# Shaping a minibinder against a Myroides 8-oxo-dGTP diphosphatase

Our target was 8-oxo-dGTP diphosphatase from Myroides, a type of enzyme that clears oxidized nucleotides before they enter DNA.

Here is the target sequence: MLKVCCAIIEHQDKILVAQRSETMLLPLQWEFPGGKLEVGETVEECIVREIKEELVMDIAVVKPLTPVVHHYDTFSLELIPFVCSCKSVHFERKEHKNIVWSDKQRLMDFEWAAADIPIVQEYLKLCN

The binder was a helical miniprotein of 83 residues, starting from this sequence: GEEAEEAEAGAKNLAPPLRELRDTLHALFRFPKLWEDDQEEYRRYMRESLARLLEMLREMDLTEGERRVARYLIRKLRRKLAQ

Here is the predicted structure of the unmutated complex.
Amino acid sequence: MLKVCCAIIEHQDKILVAQRSETMLLPLQWEFPGGKLEVGETVEECIVREIKEELVMDIAVVKPLTPVVHHYDTFSLELIPFVCSCKSVHFERKEHKNIVWSDKQRLMDFEWAAADIPIVQEYLKLCN
Amino acid sequence: GEEAEEAEAGAKNLAPPLRELRDTLHALFRFPKLWEDDQEEYRRYMRESLARLLEMLREMDLTEGERRVARYLIRKLRRKLAQ
Repeated sequence: MLKVCCAIIEHQDKILVAQRSETMLLPLQWEFPGGKLEVGETVEECIVREIKEELVMDIAVVKPLTPVVHHYDTFSLELIPFVCSCKSVHFERKEHKNIVWSDKQRLMDFEWAAADIPIVQEYLKLCN
Repeated sequence: GEEAEEAEAGAKNLAPPLRELRDTLHALFRFPKLWEDDQEEYRRYMRESLARLLEMLREMDLTEGERRVARYLIRKLRRKLAQ
């Protein structure tokens, strides 16, 4: 079971979403940014570190959402989502093709990676 | 680029085996650090996926959109495997 974290970064009712770059396989799908849980760190430490590395943003964890286990053809992935806040909307785009702040009403308009879809759905239910 | 955007535009109604393989490949490459200590397994998955895509092109009656997606994935896998 491969374990990764991702961040739903909120600022003033908008959500940060990231589009995969053309240099990645299957480019242009949208995802919540995140990465691999490393030995010796908590999941909260992981997501703070990953977002700092990928976007040069300082975030605070607000609450966890339900982990999603996705069974692919040759391996399985546990994606562990966190709702997060930030004080500044400033970010640096390092590896993603595009990063946008989206309204919640438009989140289902993005072409999401398969594993992220249940996370988007849970998040939207909490916002009702 | 333009080639990637055209391939993804054709991807909305993929035959289930091709869609499932596309999604597996997306997950495989989404978190490259997962594979830092297991490069042999990573490359094995890529070779298996390449073989499946070539088989789909030969044996399935794919739409032109589906064929564009499969050829795009094949090119990307070949580039990754050559590195």

The site spanned strands, loops and a little helix on the target. Its nonpolar and aromatic residues included Leu2, Val4, Tyr72, Phe75 and Leu77, along with a loop carrying Met24, Leu25 and Leu26. Among its charged residues were Arg20, Glu31, Lys36, Asp73 and Asp116.

We will compare each mutant with its parent, meaning the best design up to that point. All structures and binding effects here were predicted by a model, so experiments might show otherwise.

## 1. Position 45

Binding was evaluated for histidine in place of Tyr45, which was predicted to help greatly. The starting design could not be placed reliably on the target. In the mutant, His45 on binder helix 3 hydrogen-bonded to the target's Thr74 and rested against both that residue and Phe75. Perhaps the smaller polar ring fitted this loop edge better than tyrosine, though we had no earlier pose to compare. This mutant became the parent.

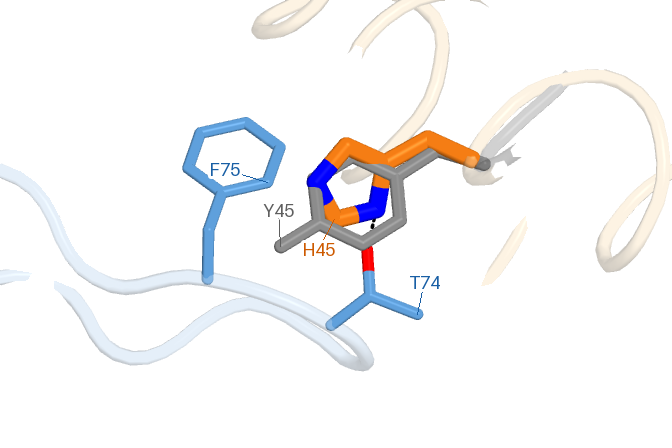
Histidine in place of Tyr45, with the old side chain gray, the new one orange, and target Thr74 and Phe75 blue. Here and below, any dashes link polar atoms that lie close in one sampled model; the discussion ignores those that don't recur across predictions.

## 2. Position 7

The mutant with glutamate in place of Ala7 showed reduced predicted binding. The alanine, on binder helix 1, had only grazed the target's Leu26, and glutamate found no lasting partner. A charge may have been unwelcome beside that leucine, but so faint a contact explained little.

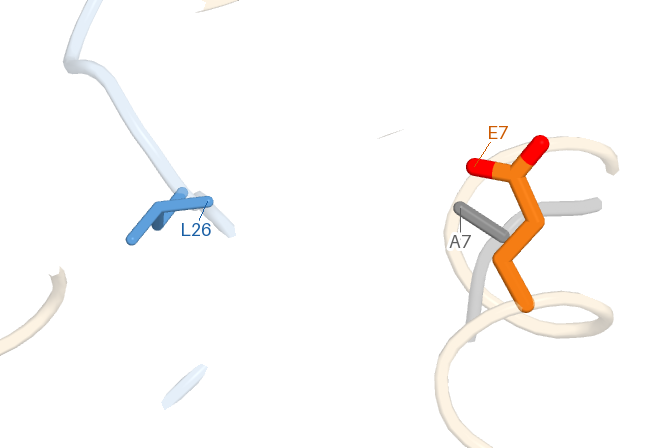
Glutamate in place of Ala7, shown with target Leu26.

## 3. Positions 23 and 29

With threonine in place of Asp23 and isoleucine in place of Phe29, the binder was expected to fall far short of the parent. These helix 2 residues had leaned on the target's Tyr72 and Leu25, respectively, and the mutant had no dependable pose. Both replacements branch close to the backbone, which may have strained the helix or spoiled its fit. We could not separate their effects.

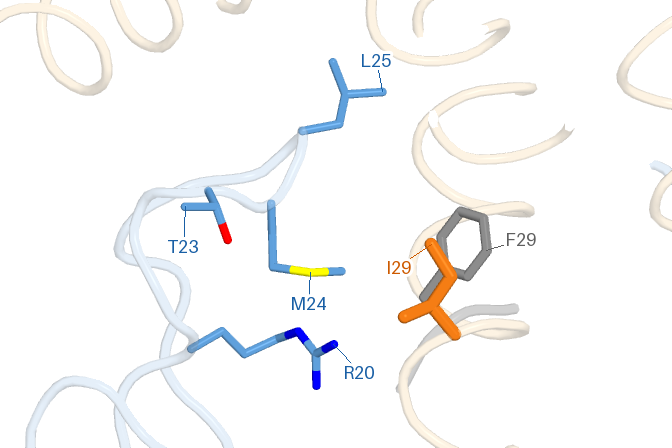
Isoleucine in place of Phe29, with target Arg20, Thr23, Met24 and Leu25.

## 4. Position 31

The mutant with aspartate in place of Phe31 bound the target worse in the model. From the binder loop after helix 2, phenylalanine had covered the target's Val4, Gly35 and Leu77. Aspartate instead formed a salt bridge with target Arg20, while approaching the like charge of Glu54. The new bridge apparently could not repay the lost nonpolar contact and added repulsion, although contacts elsewhere shifted too.

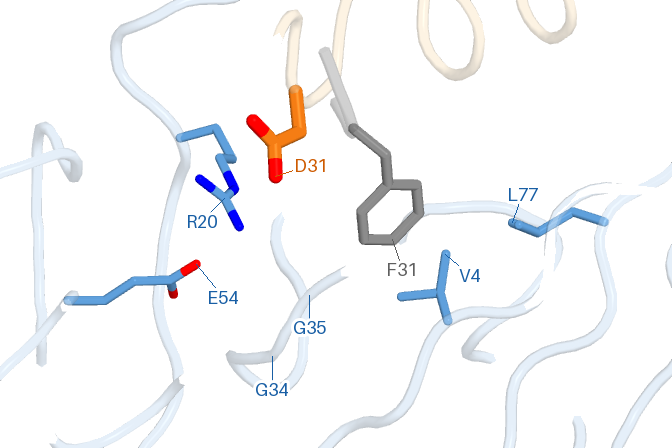
Aspartate in place of Phe31, with target residues including Val4, Arg20, Glu54 and Leu77.

## 5. Positions 20 and 21

Histidines in place of Glu20 and Leu21 were evaluated together, and they hurt predicted binding badly. Both positions on binder helix 2 had been near the target's Asp73, glutamate as a like charge and leucine as a light contact. You might expect removing that repulsion to help, yet no reliable complex emerged. Losing leucine may have undermined the helix, but the contacts did not settle the cause.

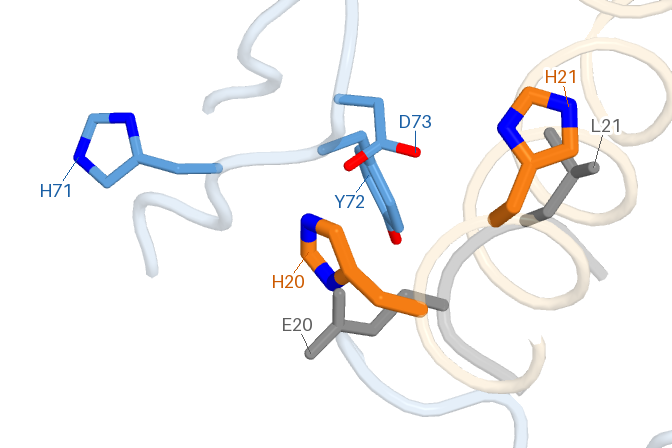
Histidines in place of Glu20 and Leu21, with target His71, Tyr72 and Asp73.

## 6. Positions 48 and 72

The mutant with isoleucine in place of Glu48 and glutamine in place of the binder's Tyr72 showed essentially unchanged predicted binding. On helix 3, isoleucine brushed the target's Thr74 just as glutamate had. On helix 4, glutamine gave up the tyrosine's contacts with target Leu25 and Leu26. Those contacts seemed dispensable, unless the mutations offset each other. The parent was kept.

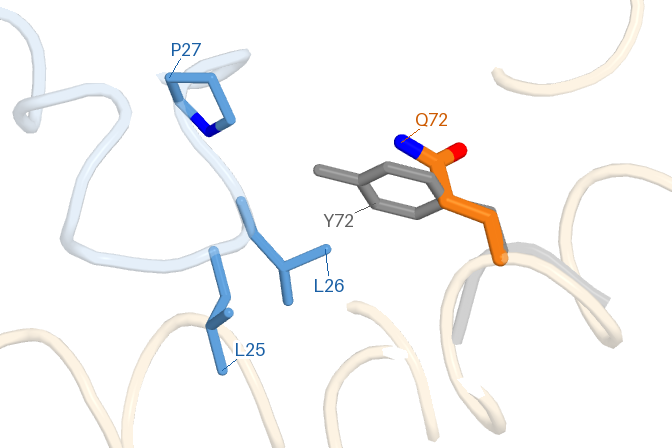
Glutamine in place of binder Tyr72, with target Leu25, Leu26 and Pro27.

## 7. Positions 35 and 73

As long as it carried proline in place of Trp35 and isoleucine in place of Leu73, the binder was predicted to trail the parent by a wide margin. Its loop tryptophan had lain against the target's Leu2 and Phe75, and its helix 4 leucine against target Leu25. The mutant's placement was uncertain. Proline removes a broad ring and restricts the backbone, a plausible cause, although isoleucine may have contributed.

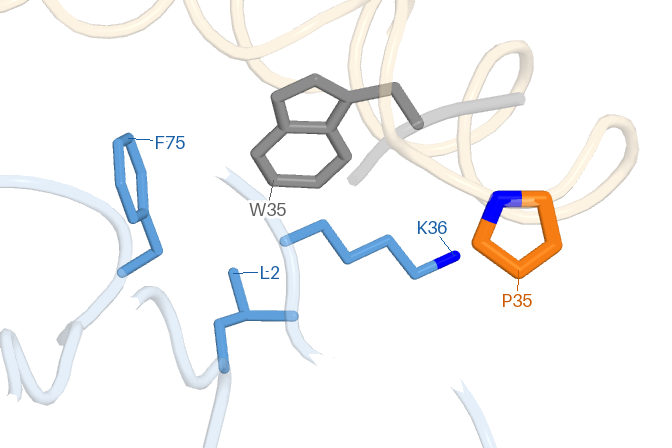
Proline in place of Trp35, overlaid on the parent's pose, with target Leu2, Lys36 and Phe75.

## 8. Positions 23 and 28

The mutant with tyrosine in place of Asp23 and tryptophan in place of Leu28 was computed to bind far worse. In the parent, these helix 2 residues met the target's Tyr72 and Phe75, respectively. With both enlarged, the model found no convincing arrangement. Either new ring may have been too bulky where the helix already lay against the target's aromatic residues.

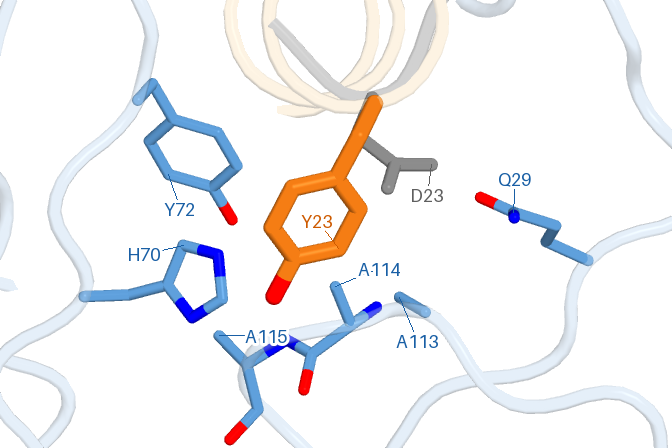
Tyrosine in place of Asp23, overlaid on the parent's pose, with target residues including Gln29, Tyr72 and Ala114.

## 9. Positions 27 and 30

Binding was modelled for aspartate in place of Ala27 and tyrosine in place of Arg30, which together hurt it severely. On binder helix 2, alanine had nestled against the target's Tyr72 and Phe75. Arginine had formed salt bridges with target Glu31 and Asp116 and a hydrogen bond to the backbone of Phe32. No trustworthy pose remained. Pressing a charge against aromatic rings, or depriving the target's acids of their partner, could each have been responsible.

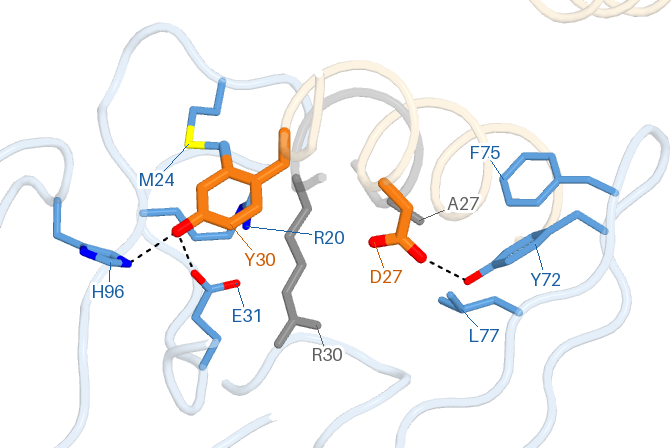
Aspartate in place of Ala27 and tyrosine in place of Arg30, with target residues including Glu31, Tyr72 and Phe75.

## 10. Position 25

The mutant with valine in place of the binder's Leu25 showed improved predicted binding. That helix 2 leucine had only skimmed the target's own Leu25, whereas valine sat firmly against it. Notice that the shorter side chain made the fuller contact, perhaps by letting the helix settle closer. Elsewhere, binder Glu36 gained a salt bridge to target Lys36, while binder Lys33 lost one to target Glu53. Valine joined His45 in the new parent.

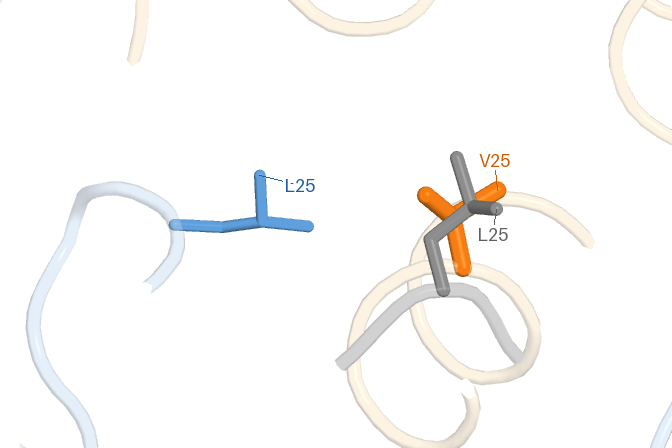
Valine in place of binder Leu25, with the target's Leu25.

## 11. Position 29

With valine in place of Phe29, the binder was expected to underperform the parent. From helix 2, valine still reached the target's Leu25 and added Met24. Next door, however, binder Arg30 lost its salt bridge to target Asp116 and its close fit against Glu31. The larger ring may have helped hold the helix where arginine could work best.

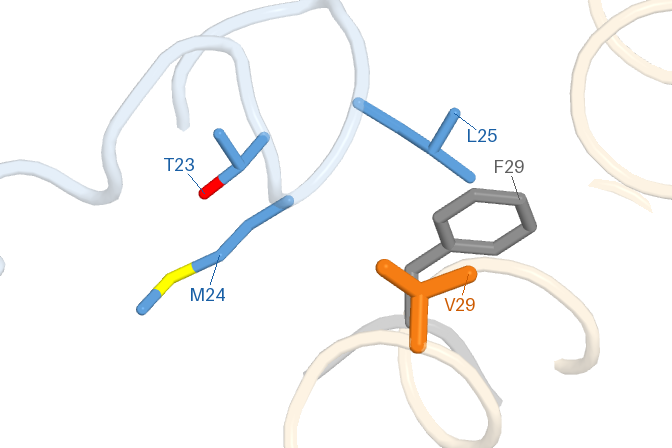
Valine in place of Phe29, with target Thr23, Met24 and Leu25.

## 12. Positions 4 and 35

The mutant with serine in place of Ala4 and tyrosine in place of Trp35 was predicted to bind much worse. On binder helix 1, serine kept alanine's glancing contact with the target's Leu26. In the binder loop, tyrosine retained target Leu2 but lost Phe75. That made the smaller ring the likelier cause, though this mutant did not isolate it.

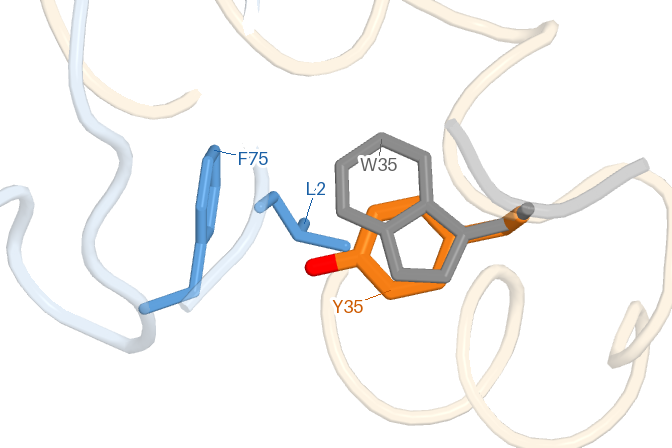
Tyrosine in place of Trp35, with target Leu2 and Phe75.

## 13. Positions 26 and 31

Binding was evaluated for aspartate in place of His26 and tryptophan in place of Phe31, which together helped in the prediction. On binder helix 2, histidine had touched the target's Leu25 and Gln29. Aspartate instead met target Leu26 and formed a salt bridge with Arg20. In the binder loop, tryptophan kept phenylalanine's contacts with target Val4 and Leu77. Charge pairing, a broader nonpolar face, or both could have supplied the gain. Both mutations were carried forward.

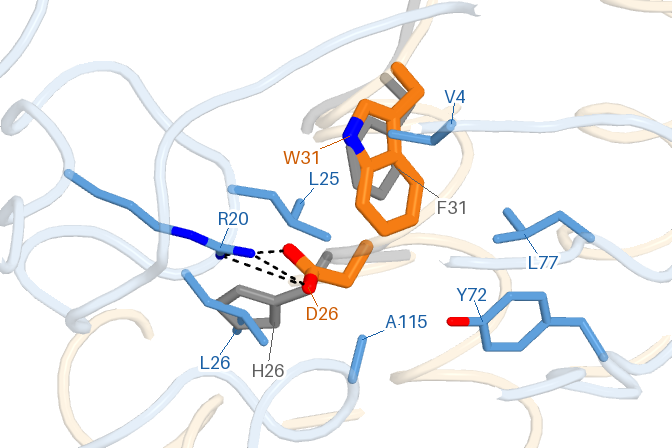
Aspartate in place of His26 and tryptophan in place of Phe31, with target residues including Val4, Arg20, Leu26 and Leu77.

## 14. Positions 23 and 45

The mutant with methionine in place of Asp23 and leucine in place of His45 showed sharply reduced binding in the model. Methionine kept the contact with the target's Tyr72 and added Ala114. Leucine still touched target Thr74, but lost the hydrogen bond to it and the contact with Phe75. This fitted the idea that position 45 needed a compact polar ring, although methionine could have shared the blame.

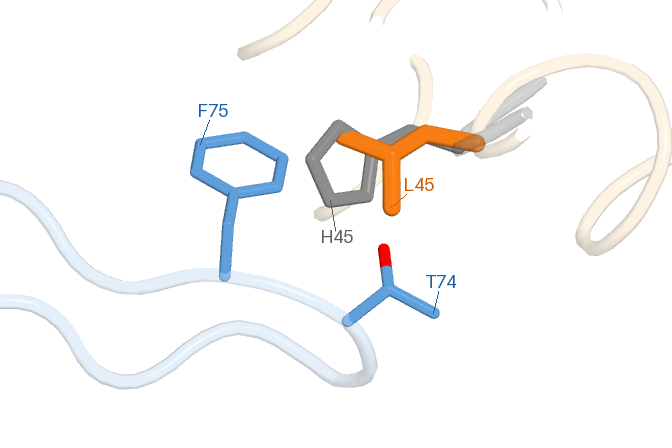
Leucine in place of His45, with target Thr74 and Phe75.

## 15. Position 26

As long as it had asparagine in place of Asp26, the binder was predicted to lag behind the parent. Here the shape hardly changed, but the charge disappeared, and with it the salt bridge to the target's Arg20. Asparagine hydrogen-bonded to target Gln29 and the backbone of Leu26, while binder Val25 and Phe29 slipped off target Leu25. Neutral hydrogen bonds seemed a poor exchange for the charge pair and the packing that accompanied it.

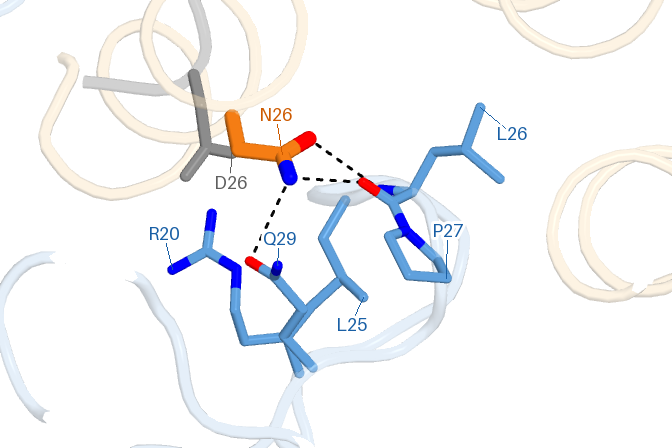
Asparagine in place of Asp26, with target Arg20, Leu25, Leu26, Pro27 and Gln29.

## 16. Position 35

The mutant with methionine in place of Trp35 was computed to bind far worse. Methionine still reached the target's Leu2 and Phe75, so its own partners did not explain the drop. However, binder Leu34 lost its contact with target Lys36, and binder Glu36 lost its salt bridge to that lysine. Tryptophan's rigid ring may have braced the loop in a way a flexible chain could not.

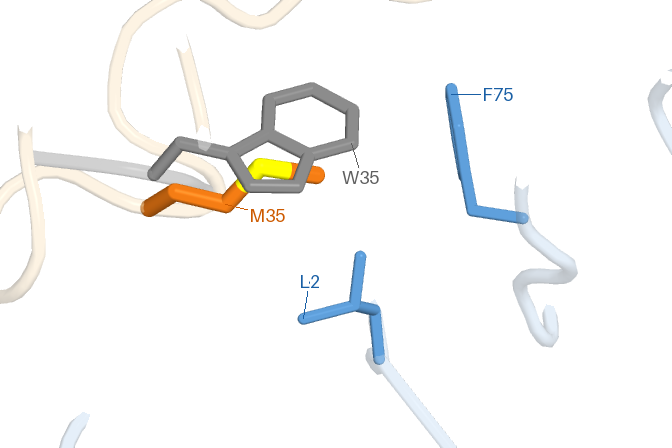
Methionine in place of Trp35, with target Leu2 and Phe75.

## 17. Position 35

Binding was then evaluated for leucine in place of Trp35, which was predicted to hurt greatly. Leucine held on to neither Leu2 nor Phe75 of the target, and the bridge from binder Glu36 to target Lys36 vanished again. Being hydrophobic was apparently insufficient without tryptophan's reach and flat surface.

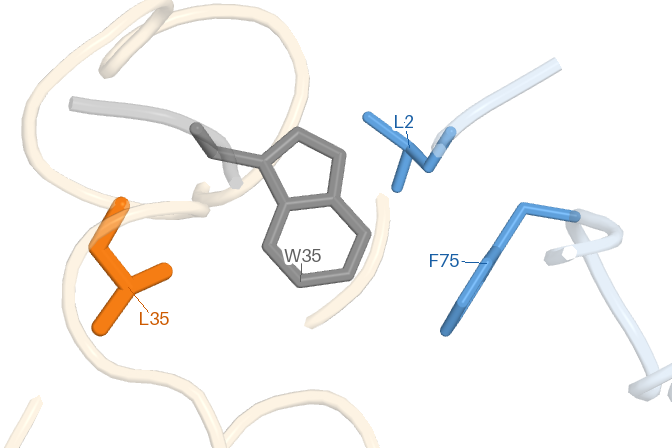
Leucine in place of Trp35, with target Leu2 and Phe75.

## 18. Position 27

The mutant with tyrosine in place of Ala27 showed far weaker predicted binding. Alanine's methyl group had tucked against the target's Tyr72 and Phe75, and with tyrosine the binder could no longer be positioned with confidence. An extra ring might look attractive beside aromatic partners, but there was probably no room for one.

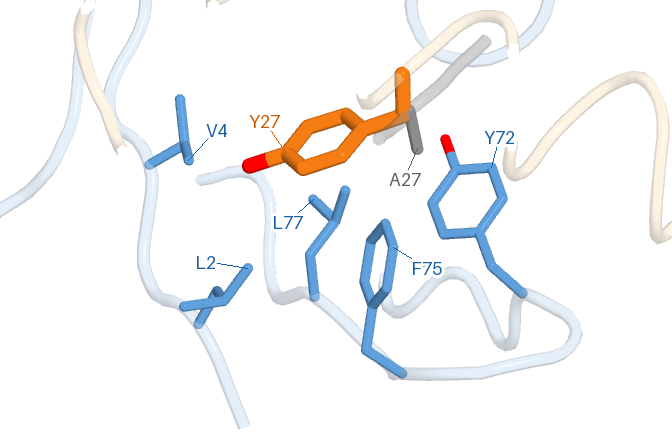
Tyrosine in place of Ala27, with target Leu2, Val4, Tyr72, Phe75 and Leu77.

## 19. Positions 25 and 48

With leucine in place of Val25 and valine in place of Glu48, the binder was expected to underperform the parent. Their contacts, with the target's Leu25 and Thr74 respectively, both faded to a light touch. Restoring leucine undid an earlier gain, and position 48 had tolerated isoleucine in another pairing, so position 25 was the stronger suspect.

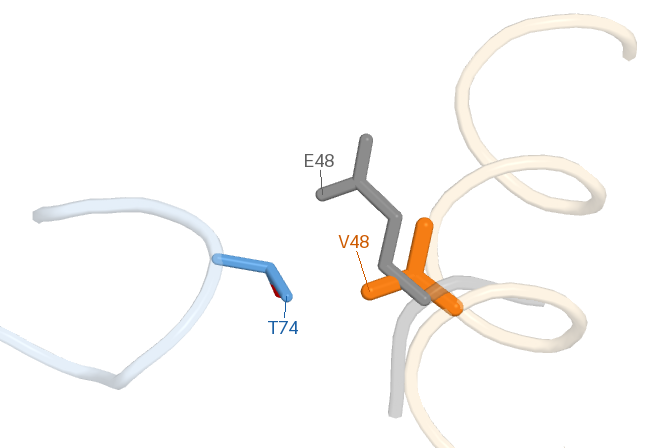
Valine in place of Glu48, with target Thr74.

## What this target wants from a binder

The best design overall was mutant 13, predicted to bind far better than the start. It carried valine in place of Leu25, aspartate in place of His26, tryptophan in place of Phe31 and histidine in place of Tyr45.

Here is its sequence: GEEAEEAEAGAKNLAPPLRELRDTVDALFRWPKLWEDDQEEYRRHMRESLARLLEMLREMDLTEGERRVARYLIRKLRRKLAQ

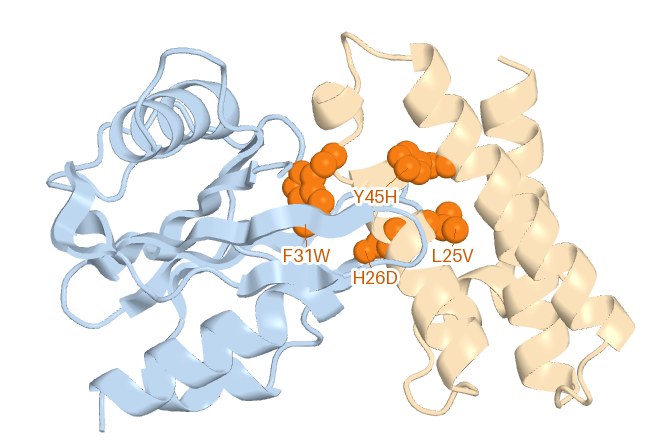
The whole final complex, with the target pale blue, the binder pale orange and side chains that differ from the start as orange spheres.

So what should we take away? Along binder helix 2, the predictions favored close fit: compact Val25 and aromatic Phe29 against the target's Leu25, and tiny Ala27 against its Tyr72 and Phe75. They also favored complementary charges, with binder Asp26 facing target Arg20 and binder Arg30 facing target Glu31 and Asp116, though the arginine was never changed alone.

In the following binder loop, they favored large aromatic residues, at position 31 over the target's Val4 and Leu77, and specifically tryptophan at 35 over its Leu2 and Phe75. On helix 3, they favored histidine at 45, a small ring able to hydrogen-bond to target Thr74 while touching Phe75.

The predictions argued against bulk at binder position 27, an acid at 7 or 31, loss of the charge at 26, and smaller side chains at 29 or 35. Changes at 20, 21, 23 and 28 also accompanied large predicted losses, but only in paired mutations, so those positions call for caution more than firm rules.